# A minibinder for PhoB, mutation by mutation

The target is the phosphate regulon response regulator PhoB from Thermosporothrix.

Target sequence: MTSIRQNEEGNPKQKTVLVIEDDTCNAEMLTLMLQQETPYSVISLTEDLEPTYLIRRVREIDPALLLLDYRLPRTTGLELYDRLQAIQELQHIPTIVITAGIERDQQEELEKRKIPLIYKPFEMDDFLRSIEEIIE

Starting binder: MSEEARKNMQEIFKFLLKKIRELSKKEPVYVDDVLDEYREELEEKYGKELAELIINTLKNNFGGKSSPQ

Predicted starting complex, target first:
């Protein structure tokens, strides 16, 4: 059973940032930073990161923004993005890929798709600005 | 991870994230310097293992200066 952290607030509905990250500490850090610095609701998925499961969760959550680690246990952020884009109802969901490092050809594939890429370590205000520009 | 460890992890993250933002309002700060300033205090309060884990997580994710807007 996958553990899901959800913040549920009353009306009006908050925009949700969905974090897909297999490292629990990284996921918690991102969640707390976004909660401190933004009005957004944050959901993180850290366990049982099978691609079919992830696609189902993205559909169920319908986030305002998807934050993907590039390296995931059973897939990559790019592969997951391409699978999500193959589903018409999910094409509207903007995605940022976050990584400690990728190869040049991997970076080029992200650039072709115009997927924003954020390298770790990142500057906090640059990161927050990127998120705000995409969601707002 | 135990429930107590998870709660302590959140406390350390919240404290450090808040300090980084508070100090950066006055002048640009290097995140690593802020983290190193509080390392001993956090190690004493929460234990070396947990404090190091959280500090290293922040170092791996945040770099450069944090500046006022």
């Amino acid at each position: 059973m996958t553990s899901i952290r959800q913040n549920e607030e009353g009306n009006p509905k908050q925009k949700t940032v969905l974090v897909i990250e297999d490292d629990t500490c990284n996921a918690e850090m991102l969640t707390l930073m976004l909660q401190q610095e933004t009005p957004y609701s944050v959901i993180s998925l850290t366990e049982d990161l099978e691609p079919t499961y992830l696609i189902r969760r993205v559909r169920e959550i319908d986030p305002a923004l998807l934050l993907l680690d590039y390296r995931l246990p059973r897939t990559t952020g790019l592969e997951l993005y391409d699978r999500l884009q193959a589903i018409q109802e999910l094409q509207h969901i903007p995605t940022i890929v976050i990584t400690a490092g990728i190869e040049r050809d991997q970076q080029e594939e992200l650039e072709k798709r115009k997927i924003p890429l954020i390298y770790k370590p990142f500057e906090m205000d640059d990161f927050l600005r990127s998120i705000e520009e995409i969601i707002e | 991870m135990s429930e107590e460890a998870r709660k302590n992890m959140q406390e350390i993250f919240k404290f450090l994230l808040k300090k980084i933002r508070e100090l950066s309002k006055k002048e640009p700060v290097y995140v690593d310097d802020v983290l190193d300033e509080y390392r001993e205090e956090l190690e004493e309060k929460y234990g070396k293992e947990l404090a190091e884990l959280i500090i290293n997580t922040l170092k791996n994710n945040f770099g450069g200066k944090s500046s006022p807007q």

Every structure here, and every gain, loss or lack of change, is a computed prediction rather than a measurement.

## Helix 1 and the end of helix 3

The first candidate makes the binder mutations Leu17Ile, Arg21Leu and Gly63Leu, and gives a predicted loss against its parent, the starting design. Leu21 still touches target Glu37 and Met124, but cannot form arginine's salt bridges to target Glu37 and Asp125. The extra packing from Leu63 apparently does not compensate.

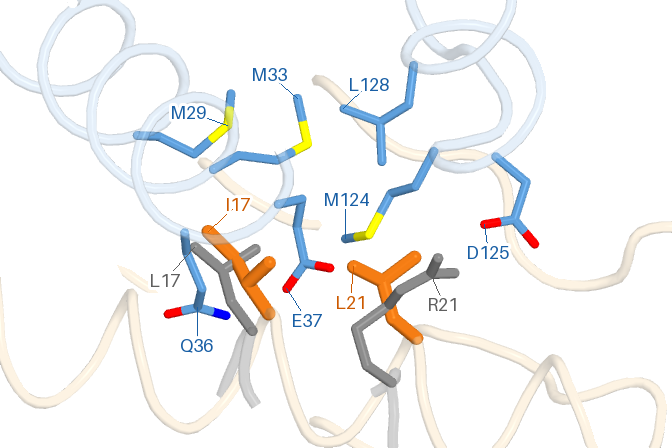
Arg21Leu and Leu17Ile near target Glu37, Met124 and Asp125, with old side chains gray, new ones orange and target residues blue. In every panel, a dashed line is a polar contact in that particular model; the text follows the consensus of the predictions, so the two can differ.

Gln10Lys, Arg21Lys, Asn61Ala and Phe62Tyr together bring a large predicted loss. The original residues supply hydrogen bonds, salt bridges and nonpolar packing across two helices. The candidate cannot be placed reliably on the target, so the cause stays open.

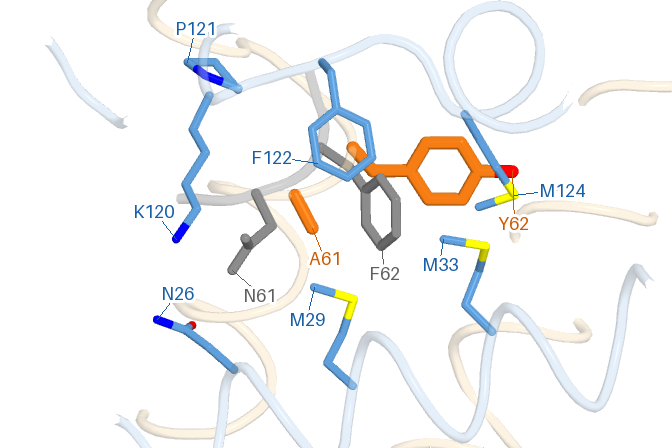
Phe62Tyr and Asn61Ala, overlaid on the parent's pose, near target Asn26, Met29 and Phe122.

A predicted loss follows from Phe13Tyr, Leu17Phe and Phe62Trp. Tyr13 adds a hydrogen bond to the backbone of target Cys25, but Trp62 gives up target Met29 and Phe122. Three enlarged side chains may fit this nonpolar patch poorly.

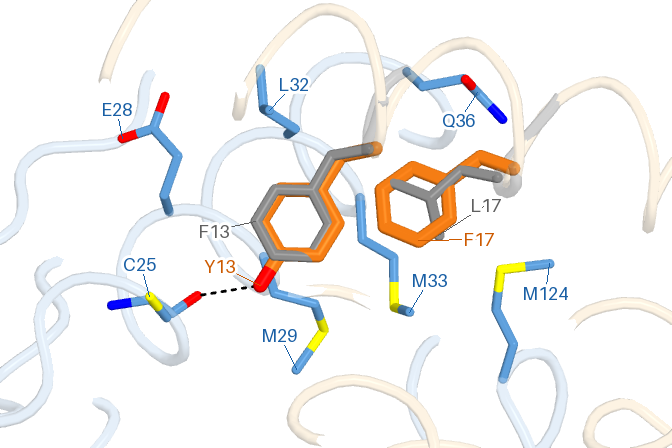
Phe13Tyr and Leu17Phe beside target Cys25, Met29 and Leu32.

Leu17Ile, Ile55Phe, Asn60Arg and Asn61Ala leave the prediction about level, and the parent stays. Ala61 loses the hydrogen bond to target Asn26 but keeps the backbone bond to target Phe122. Since Leu17Ile is tolerated here, the first candidate's loss more likely comes from its other mutations.

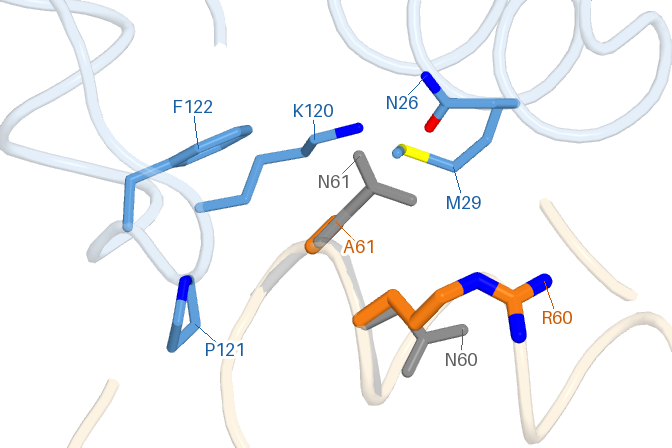
Asn61Ala and Asn60Arg near target Asn26, Lys120 and Phe122.

## Around target Glu28, Met29 and Leu32

Gln10Lys, Asn60Glu and Gly64Asp produce a predicted gain, making this the new parent. Lys10 loses glutamine's hydrogen bond to target Glu28 but stays against it, where a positive charge may help. Binder Thr57 and Leu58 now reach target Met29. Neither new acidic residue makes firm contact, and no single mutation can be credited.

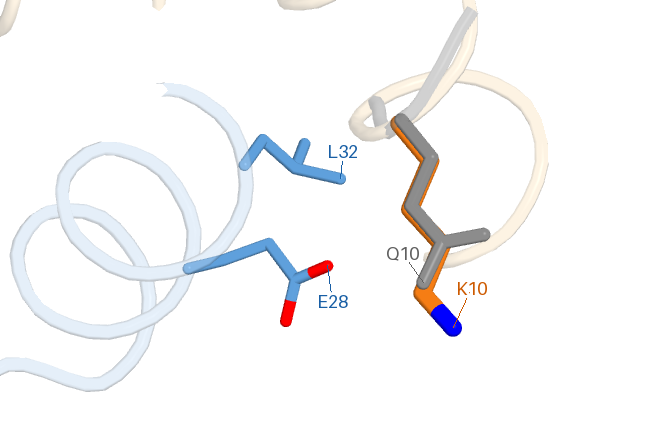
Gln10Lys beside target Glu28 and Leu32.

With Lys10Glu, Thr57Phe and Asn61Gln, the predicted loss is large. Glu10 puts a negative charge near target Glu28, probably causing repulsion. Phe57 keeps threonine's partners, while Gln61 lacks the hydrogen bond to target Asn26.

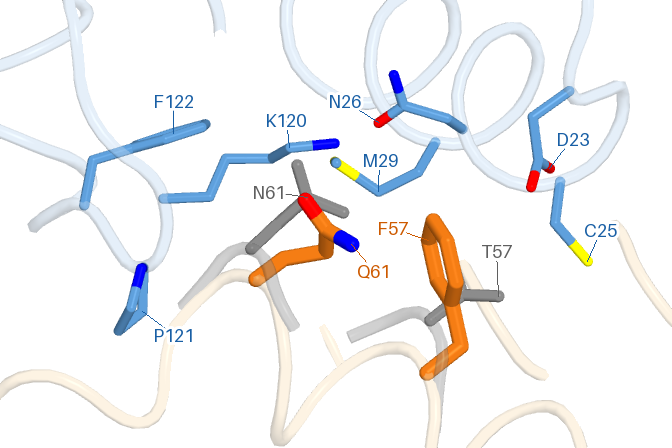
Asn61Gln and Thr57Phe near target Cys25, Asn26 and Met29.

Phe13Leu, Leu53Arg and Leu58Arg also give a large predicted loss. Leu13 still meets target Met29 and Leu32, but Arg53 lets go of target Cys25. Arg58 sets a charged side chain against nonpolar target Met29, plausibly costly because charges prefer water.

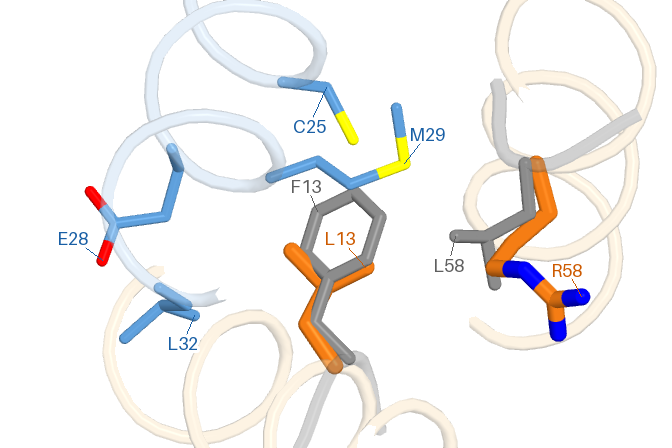
Phe13Leu and Leu58Arg around target Met29 and Leu32.

The next candidate combines Lys10Met, Lys18Leu, Ile54Thr and Lys59Met, for a large predicted loss. Met10 keeps target Leu32 but leaves target Glu28, and polar Thr54 may weaken the binder's own packing. A new salt bridge from binder Lys65 to target Asp125 does not rescue it.

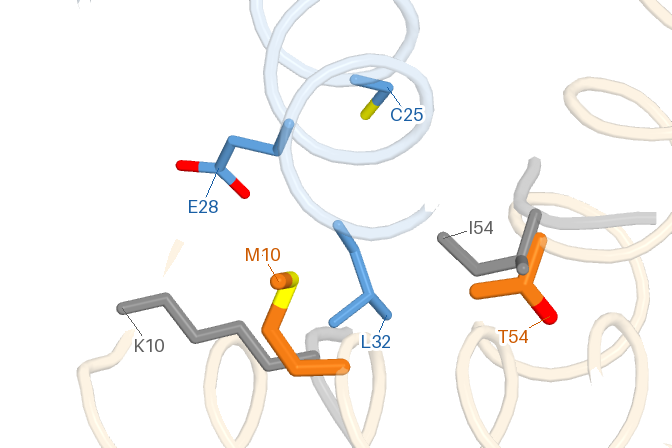
Lys10Met and Ile54Thr near target Cys25, Glu28 and Leu32.

Phe13Ile, Lys14Ile and Phe62Leu yield a predicted gain and are carried forward. Both isoleucines rest on target Leu32, a good chemical match. Leu62 touches only target Phe122, while binder Leu17, Asn61 and Gly63 gain hydrogen bonds. Removing two rigid rings may let the helices seat better.

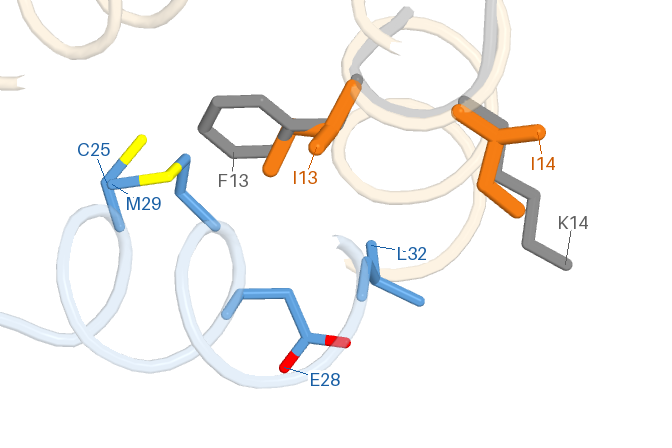
Phe13Ile and Lys14Ile beside target Met29 and Leu32.

## Binder positions 17, 21 and 61

Leu17Gln, Ile54Leu, Asn61Leu and Leu62Phe lead to a large predicted loss. Polar Gln17 now lies against target Met33, while nonpolar Leu61 cannot make asparagine's hydrogen bonds to target Asn26 and Lys120. Packing spreads elsewhere, suggesting that extra contact does not offset mismatched polarity.

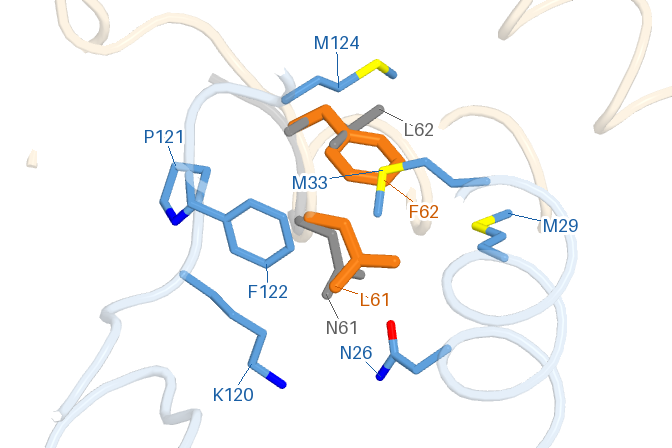
Asn61Leu and Leu62Phe near target Asn26, Lys120 and Phe122.

For Arg21Ser, Leu58Tyr and Asn61Gln, the result is a large predicted loss. Short, neutral Ser21 forfeits the salt bridges to target Glu37 and Asp125, a likely cause. However, Gln61 also drops the bond to target Lys120, and Tyr58 adds a hydroxyl to the side chain against target Met29.

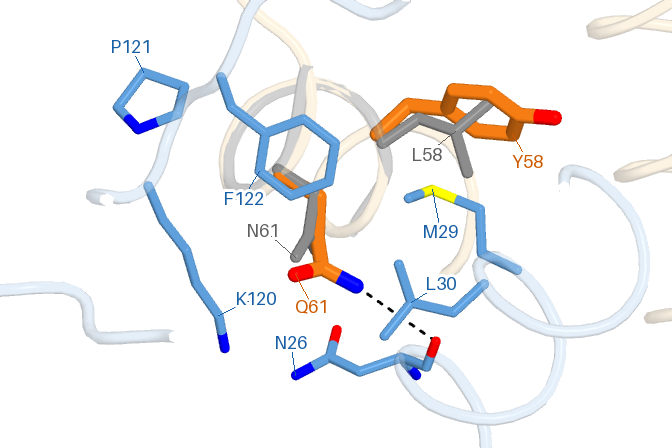
Asn61Gln and Leu58Tyr near target Asn26, Met29 and Lys120.

Leu17Ala, Arg21Asn and Lys65Arg come out as a large predicted loss. Positions 17 and 21 both lose steady contact, giving up packing on target Leu32 and Met33 along with the salt bridges. Arg65 pairs with target Glu123 and Asp125, but these loop contacts seem a poor substitute.

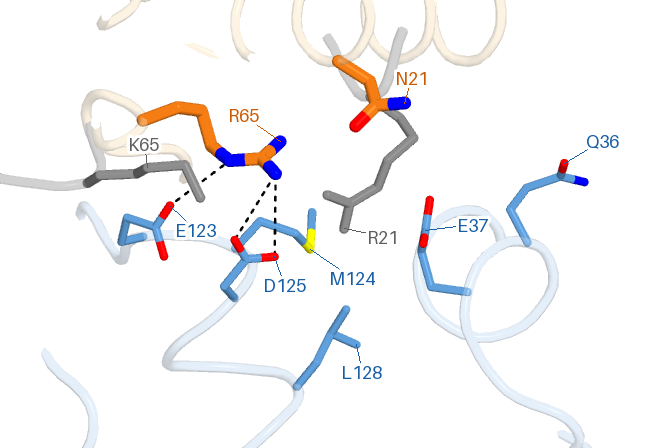
Lys65Arg and Arg21Asn near target Glu37, Glu123 and Asp125.

## The rim and the nonpolar center

Arg6Leu, Glu27Gly, Ile54Val and Leu58Phe give a predicted gain, and this candidate becomes the parent. Leu6 settles against target Glu28 and Val54 against target Cys25, whereas their predecessors only grazed the surface. Phe58 keeps the contact with target Met29, and Gly27 has no steady partner. Better overall packing is a plausible explanation.

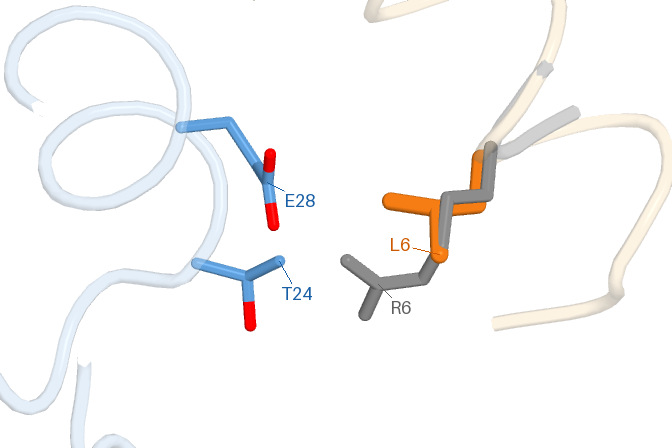
Arg6Leu beside target Thr24 and Glu28.

Ala5Glu, Met9Ile and Asn61Ala make little predicted difference and are not kept. Ile9 largely withdraws from target Cys25 and Glu28. Ala61 again loses target Asn26 while keeping the backbone bond to target Phe122, so asparagine's side-chain hydrogen bond appears dispensable.

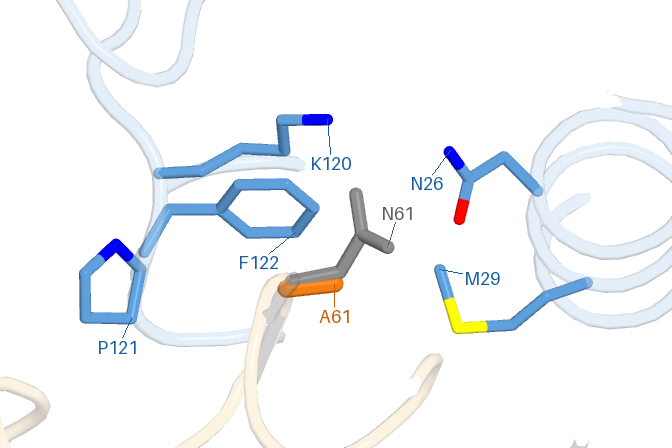
Asn61Ala near target Asn26, Met29 and Phe122.

With Lys10Arg, Lys18Leu, Glu60Asp and Lys65Arg, the prediction is essentially unchanged, so the parent stands. Arg10 gains a salt bridge to target Glu28, while the shorter Asp60 loses the one that Glu60 makes to target Lys120 in this parent. The two effects may cancel.

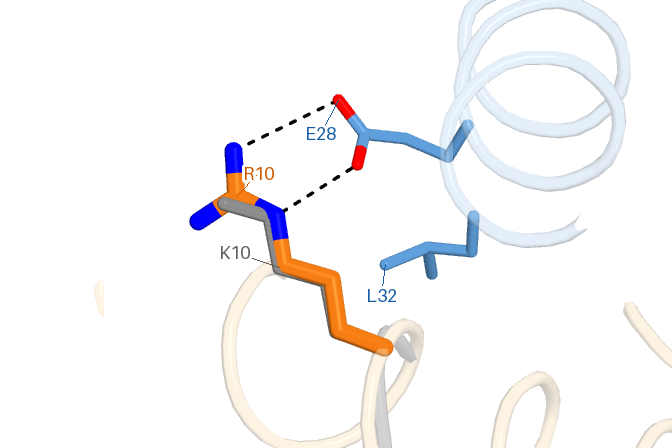
Lys10Arg beside target Glu28 and Leu32.

Leu17Ala, Arg21Tyr and Glu60Leu incur a large predicted loss. No dependable binding arrangement emerges, so the new contacts are unknown. The mutations remove the charges that pair with target Glu37, Asp125 and Lys120 and shorten a packing residue, any of which could matter.

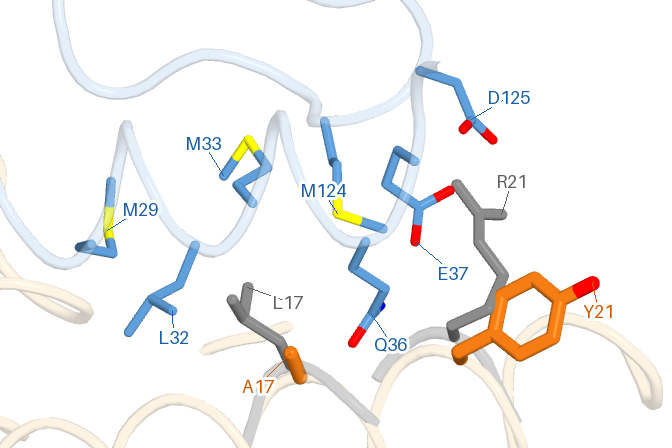
Arg21Tyr and Leu17Ala, overlaid on the parent's pose, near target Met33, Glu37 and Asp125.

Ile13Phe, Ile14Lys and Leu62Phe restore three starting residues, at a large predicted loss. Both rings make broad contact, but binder Leu17 loses its backbone hydrogen bond to target Gln36, and binder Val54 leaves target Cys25. The aliphatic trio is thus favored in two backgrounds, probably for its fit.

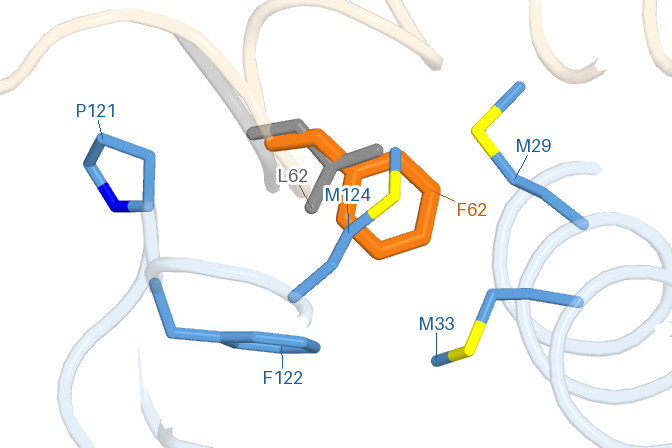
Leu62Phe among target Met29, Met33, Phe122 and Met124.

Lys10Leu, Lys18Phe, Ile20Ser and Arg21Asp result in a large predicted loss. The modelled complex is too uncertain to show contacts. In the parent's arrangement, Asp21 would face target Glu37 and Asp125, presumably turning attraction into repulsion.

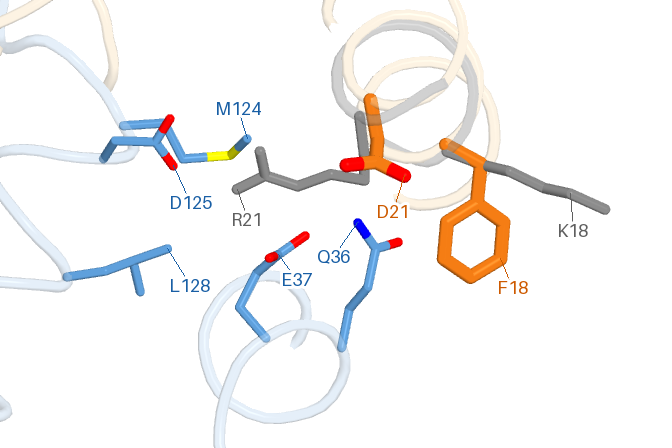
Arg21Asp and Lys18Phe, overlaid on the parent's pose, near target Gln36, Glu37 and Asp125.

Met9Leu, Asp32Ser and Ser67Pro are predicted to be about neutral and are left behind. Leu9 takes over methionine's packing on target Cys25 and Glu28. The other two positions have no lasting target contact before or after.

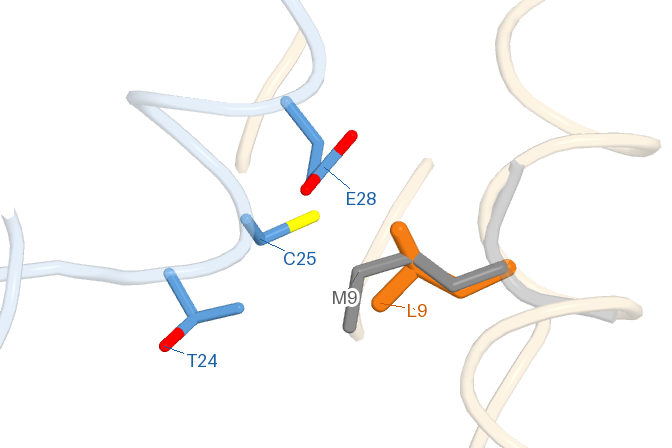
Met9Leu beside target Thr24, Cys25 and Glu28.

## The whole interface

The best design shows a large predicted gain over the start. It carries Arg6Leu, Gln10Lys, Phe13Ile, Lys14Ile, Glu27Gly, Ile54Val, Leu58Phe, Asn60Glu, Phe62Leu and Gly64Asp.

Final binder: MSEEALKNMKEIIIFLLKKIRELSKKGPVYVDDVLDEYREELEEKYGKELAELVINTFKENLGDKSSPQ

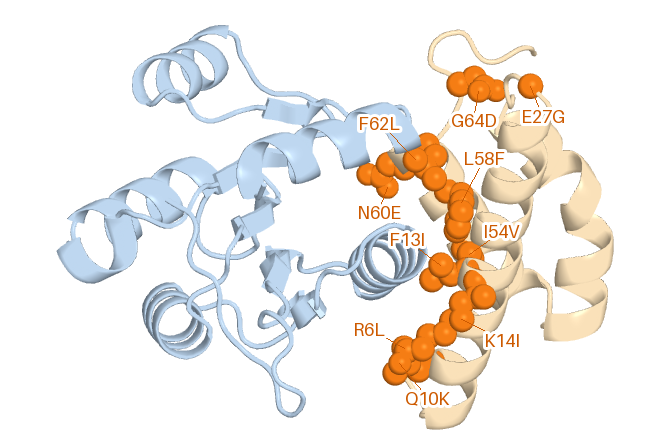
The final complex, with the target pale blue, the binder pale orange and side chains that differ from the start as orange spheres.

The predictions favor a well-fitted nonpolar face over target Met29, Leu32, Met33, Phe122 and Met124. Binder Ile13, Ile14, Leu17, Phe58 and Leu62 supply it, with Leu53 and Val54 covering target Cys25. They also favor binder Arg21 bridging target Glu37 and Asp125, since every candidate that replaces it fares worse. Binder position 10 suits lysine or arginine near target Glu28. Binder position 61 bonds through its backbone to target Phe122 and accepts asparagine or alanine.

Because the mutations come in groups, the warnings are inferences. The predictions argue against acidic residues at binder positions 10 and 21, alanine or glutamine at 17, arginine or tyrosine at 58, larger side chains at 61, and aromatic rings at both 13 and 62.